Editing an antibody Fv against a DUF6794 protein

The target is a DUF6794 domain-containing protein from Candidatus Accumulibacter.

Target sequence: MKQKQWPATIDEAVGVVIATLSEEDKATISAMAESELIGLHMGLGAWIRNNLGLWSGNRSLLESTGAPNADDASMVIVEAVWERLREMVPKVH

Starting Fv, numbered sequentially along each chain: VH: EVQLVESGGGLVQPGGSLRLSCAASGFTFSDSYMNWVRQAPGKGLEWVSWINLDGSDIYYADSVKGRFTISRDNAKNSLSLQMNSLRDEDTAVYYCARTPQGNPLGWIDVWGQGTTVTVSS VL: DIQMTQSPSSVSASVGDRVTITCRASQGIGALLAWYQQKPGKAPKFLIYAASTLVSGVPSRFSGSGSGTDFTLTISSLQPEDFATYYCLQYGSRSMTFGGGTKVEIK

All structures and outcomes here are computed predictions, and binding has not been measured.

1. Problem: VL Gly30, in CDR-L1, hydrogen-bonds through its backbone to target Glu36. What does G30D do? Solution: The edit is predicted to be damaging, so the starting design remains the reference, the best design so far. The variant cannot be placed reliably on the target, but the added carboxylate may repel Glu36.

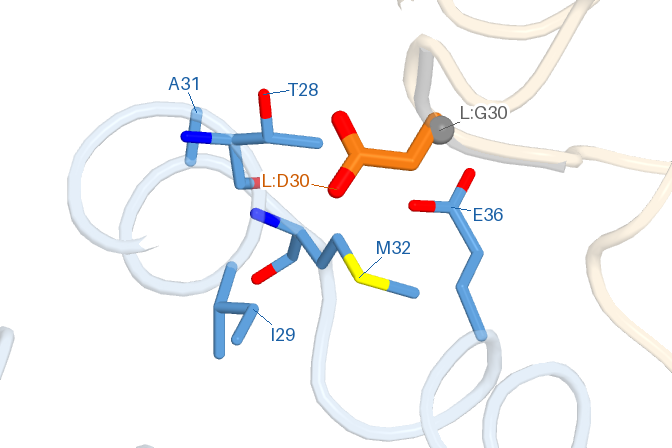
VL G30D overlaid on the reference pose, with the old residue gray, the new one orange, and target residues, including Met32 and Glu36, blue. Here and below, any dashes link polar atoms that lie close in one sampled model; some don't hold up in repeat predictions, and the text doesn't count them.

2. Problem: VL Leu32, in CDR-L1, grazes target Thr28, Met32, Gly39 and Leu40. How does L32T fare? Solution: It is predicted to be deleterious. No dependable binding geometry emerges, though a short, polar threonine probably suits this largely nonpolar patch less well.

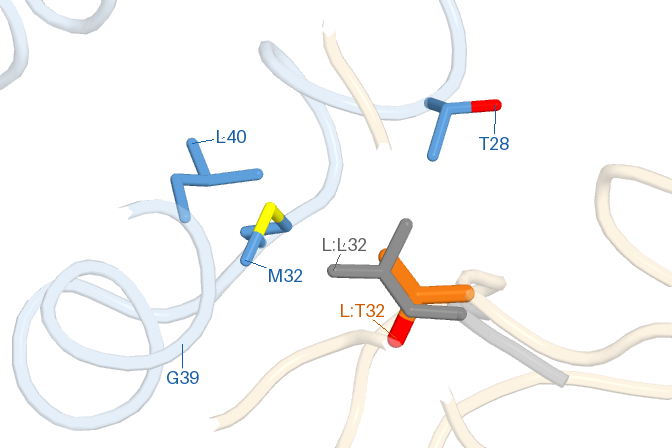
VL L32T beside target Thr28, Met32, Gly39 and Leu40.

3. Problem: VL Gly28, in the same loop, only brushes target Glu36. What follows from G28Y? Solution: The predicted effect is damaging. The variant's position is uncertain, so contacts cannot explain the result; the loop may need glycine's small size or flexibility.

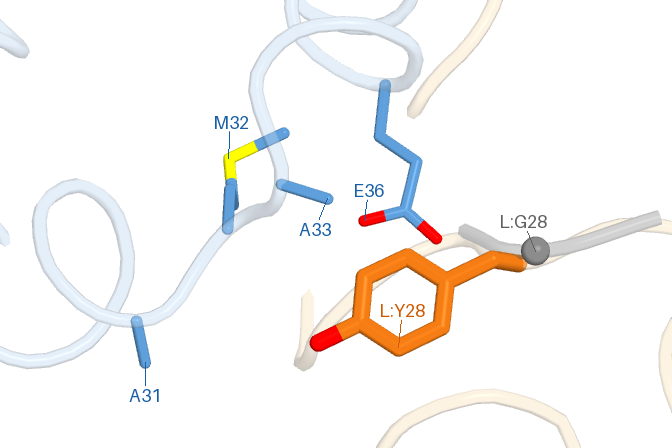
VL G28Y near target Ala31, Met32, Ala33 and Glu36.

4. Problem: VH Asp57, in CDR-H2, forms a salt bridge with target Arg49, rests on target Trp55 and lies near the like-charged target Asp71. What does D57E change? Solution: It is predicted to be beneficial and enters the reference. Glu57 keeps all three relationships and also packs against Arg49, probably helped by its extra methylene. Elsewhere, VL Leu32 settles against target Gly39, while VH Tyr59 loses its packing with target Met42.

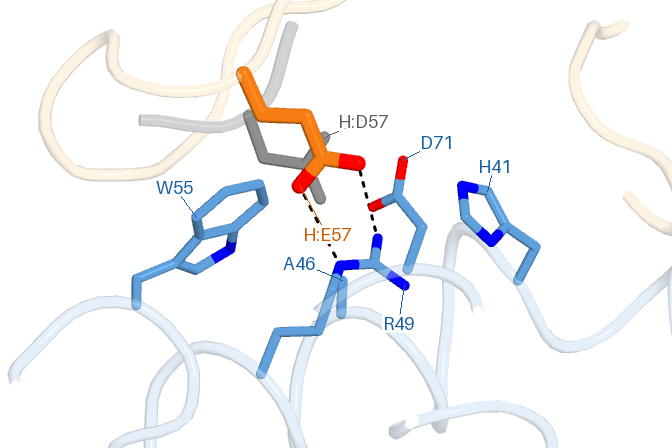
VH D57E among target Arg49, Trp55 and Asp71.

5. Problem: VH Tyr59, also in CDR-H2, lies against target His41 and hydrogen-bonds to it. What happens with Y59E? Solution: The edit is predicted to be deleterious, and no trustworthy pose results. Glutamate can accept a hydrogen bond, but it presumably cannot replace the ring's broad contact with the histidine.

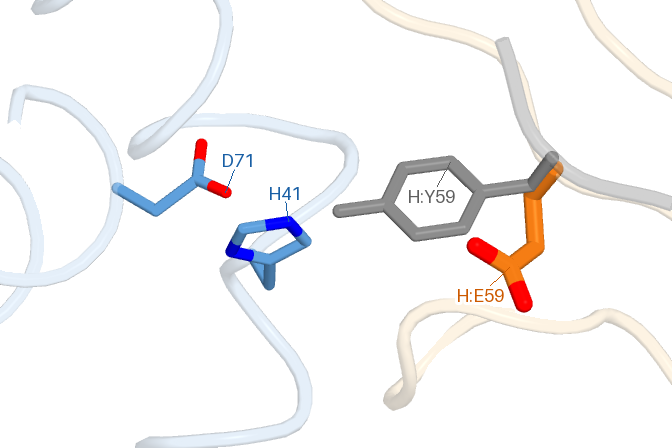
VH Y59E overlaid on the reference pose, near target His41 and Asp71.

6. Problem: VL Leu32 now sits against target Gly39 and Leu40. How does L32Y compare? Solution: It is predicted to be severely damaging, with no clear placement on the target. Tyrosine may be too bulky here. Taken with the threonine result, this suggests a site suited to a medium-sized nonpolar side chain.

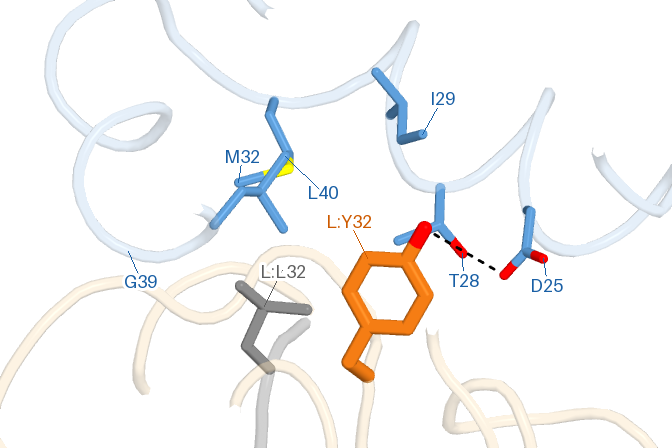
VL L32Y beside target Met32, Gly39 and Leu40.

7. Problem: VH Gln101, in CDR-H3, hydrogen-bonds to target Asn51. What is the effect of Q101N? Solution: Predicted to be advantageous, the edit joins the reference. Asn101 makes only glancing contact with target Trp47 and Asn51, so the contacts do not explain the gain. A shorter amide may simply fit the loop more easily.

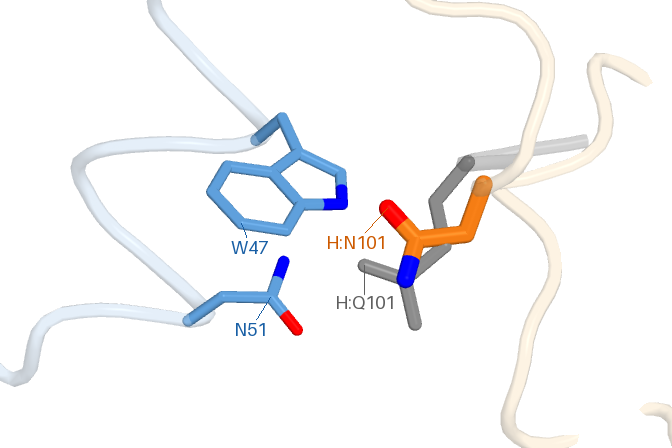
VH Q101N beside target Trp47 and Asn51.

8. Problem: VH Leu105, in CDR-H3, nestles against Asp25, Thr28 and Ile29 on a target helix. What does L105Y do? Solution: A strongly deleterious effect is predicted. The variant's contacts are uncertain, but a long, rigid tyrosine probably overfills the space that leucine occupies.

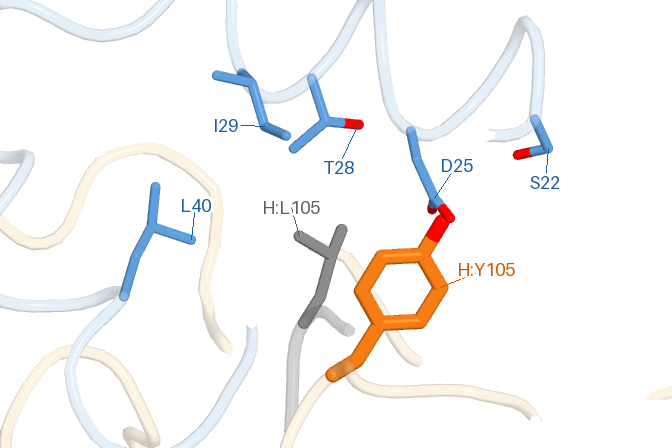
VH L105Y overlaid on the reference pose, near target Asp25, Thr28 and Ile29.

9. Problem: VH Glu57 pairs with target Arg49 and leans on both that residue and target Trp55. What comes of E57I? Solution: It is predicted to be highly damaging, and the complex cannot be modelled with confidence. The likely cost is trading a salt bridge for a branched hydrocarbon in charged surroundings.

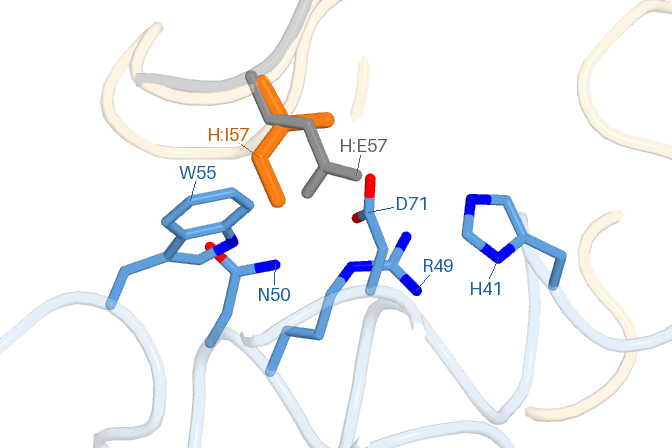
VH E57I overlaid on the reference pose, near target Arg49, Trp55 and Asp71.

10. Problem: VH Glu57 has both its partner, target Arg49, and the acidic target Asp71 nearby. How does the charge reversal E57R fare? Solution: The edit is predicted to be deleterious. Arg57 stays against target Trp55 and forms a salt bridge with Asp71 instead. That pairing apparently does not repay losing the Arg49 contacts and bringing two positive charges together.

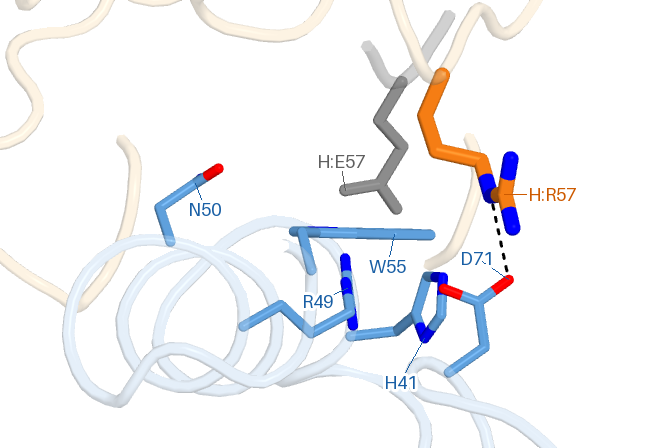
VH E57R among target Arg49, Trp55 and Asp71.

11. Problem: VH Asn101 lightly contacts target Trp47 and Asn51. What happens with N101L? Solution: The predicted effect is severely damaging, with no reliable pose. Leucine is close to asparagine in size, but its side chain cannot hydrogen-bond, which suggests that polarity matters here as well as length.

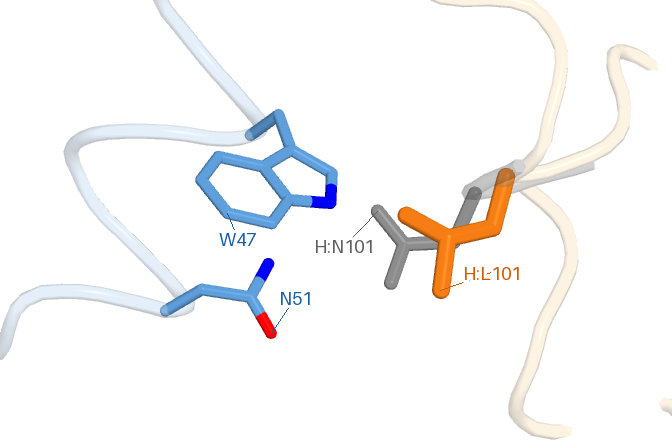
VH N101L beside target Trp47 and Asn51.

12. Problem: VH Pro104, in CDR-H3, rests on target Leu21 and shares a backbone hydrogen bond with target Leu44. What does P104L change? Solution: It is predicted to be beneficial and is carried into the reference. Leu104 retains the backbone bond and packs against target Thr20, Leu21, Leu44 and Trp47, while VH Asn52 gains contact with target Asn50. Fuller coverage of this mostly hydrophobic patch is the likely reason.

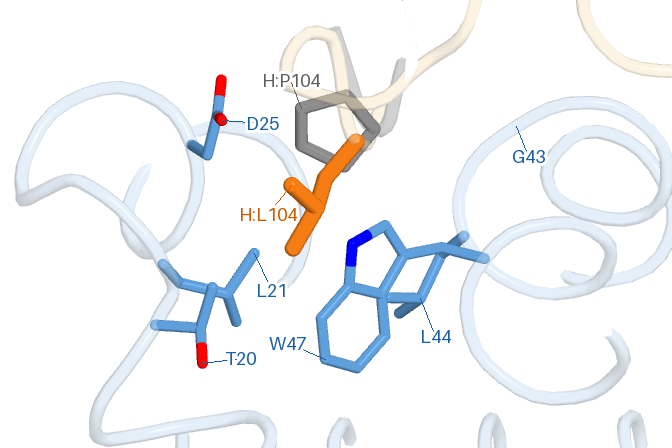
VH P104L among target Thr20, Leu21, Leu44 and Trp47.

13. Problem: VL Thr53, in CDR-L2, just reaches target Glu24. What follows from T53N? Solution: The edit is predicted to be neutral, and the reference keeps threonine. Asn53 touches Glu24 just as lightly, so either small polar residue seems acceptable here.

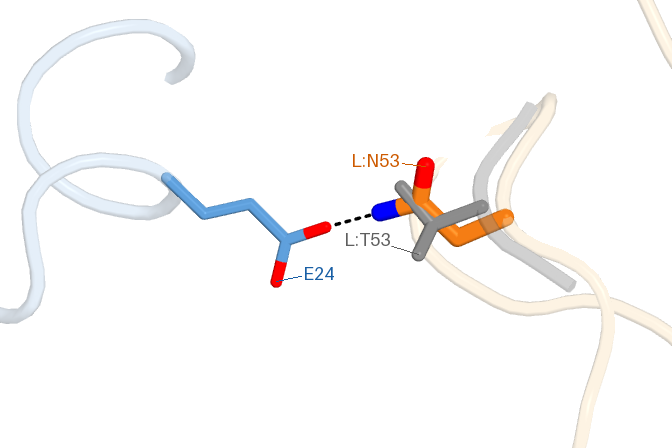
VL T53N beside target Glu24.

14. Problem: VH Glu57 now hydrogen-bonds to target Trp55, in addition to its packing and its salt bridge with target Arg49. How does E57N compare? Solution: It is predicted to be strongly deleterious. Asn57 still lies on Trp55 but offers Arg49 only a hydrogen bond. VH Tyr33 loses a hydrogen bond to the target Ala46 backbone, VH Asn101 loses one it has by now formed with target Asn51, and VH Leu104 leaves target Thr20. Both uncharged replacements at position 57 fare very poorly, suggesting that a salt bridge anchors this region.

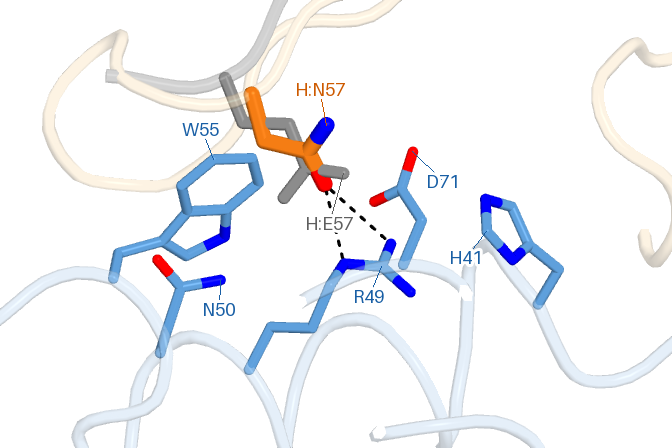
VH E57N among target Arg49, Trp55 and Asp71.

15. Problem: VL Tyr91, in CDR-L3, has no consistent contact with the target. What is the effect of Y91K? Solution: It is predicted to be highly advantageous and joins the reference. Lys91 itself only skims target Gly39, but VL Ser93 gains packing against target Ile38 and a backbone hydrogen bond to target His41. The benefit is probably indirect, with the replacement letting the loop settle closer.

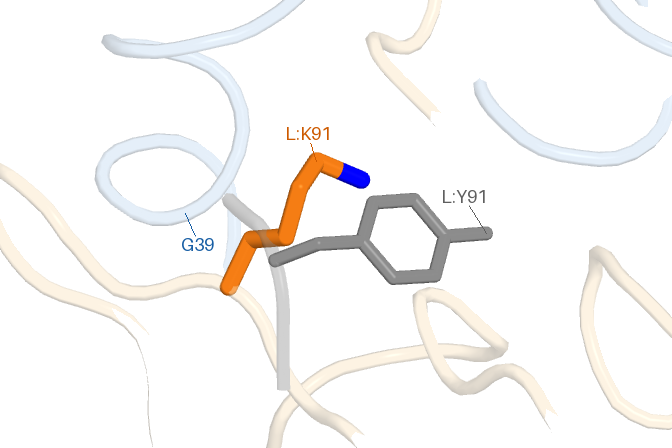
VL Y91K near target Gly39.

The best design overall carries VH D57E, Q101N and P104L with VL Y91K, a combination predicted to be strongly beneficial relative to the start.

Final sequence: VH: EVQLVESGGGLVQPGGSLRLSCAASGFTFSDSYMNWVRQAPGKGLEWVSWINLDGSEIYYADSVKGRFTISRDNAKNSLSLQMNSLRDEDTAVYYCARTPNGNLLGWIDVWGQGTTVTVSS VL: DIQMTQSPSSVSASVGDRVTITCRASQGIGALLAWYQQKPGKAPKFLIYAASTLVSGVPSRFSGSGSGTDFTLTISSLQPEDFATYYCLQKGSRSMTFGGGTKVEIK

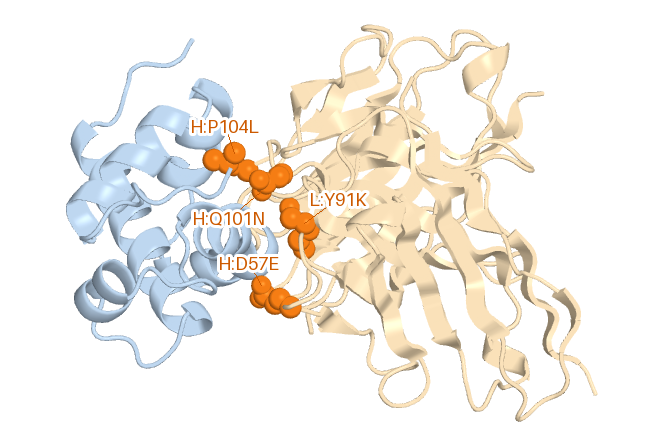
The whole final complex, with the target pale blue, the binder pale orange and the side chains that differ from the start as orange spheres.

In this confidently modelled complex, the predictions favor medium-sized hydrophobic side chains against the target's helices. VH Leu104 covers target Thr20, Leu21 and Trp47; VH Leu105 meets target Asp25, Thr28 and Ile29; and VL Leu32 lies on target Met32, Gly39 and Leu40. They also favor glutamate at VH 57 for target Arg49, tyrosine at VH 59 for target His41, and a short amide at VH 101 for target Asn51. Lysine is preferred to tyrosine at VL 91, apparently because it helps VL Ser93 engage.

Further contacts, untested by edits, come from VH Tyr33 and Trp50 at target Ala46, VH Asn52 and Leu53 at target Asn50, VL Tyr49 at target Glu24, and VL Arg94 at target His41 and Asp71.

The predictions argue against tyrosine at VH 105, VL 28 or VL 32, threonine at VL 32, acidic residues at VL 30 or VH 59, leucine at VH 101, and removing or reversing the negative charge at VH 57.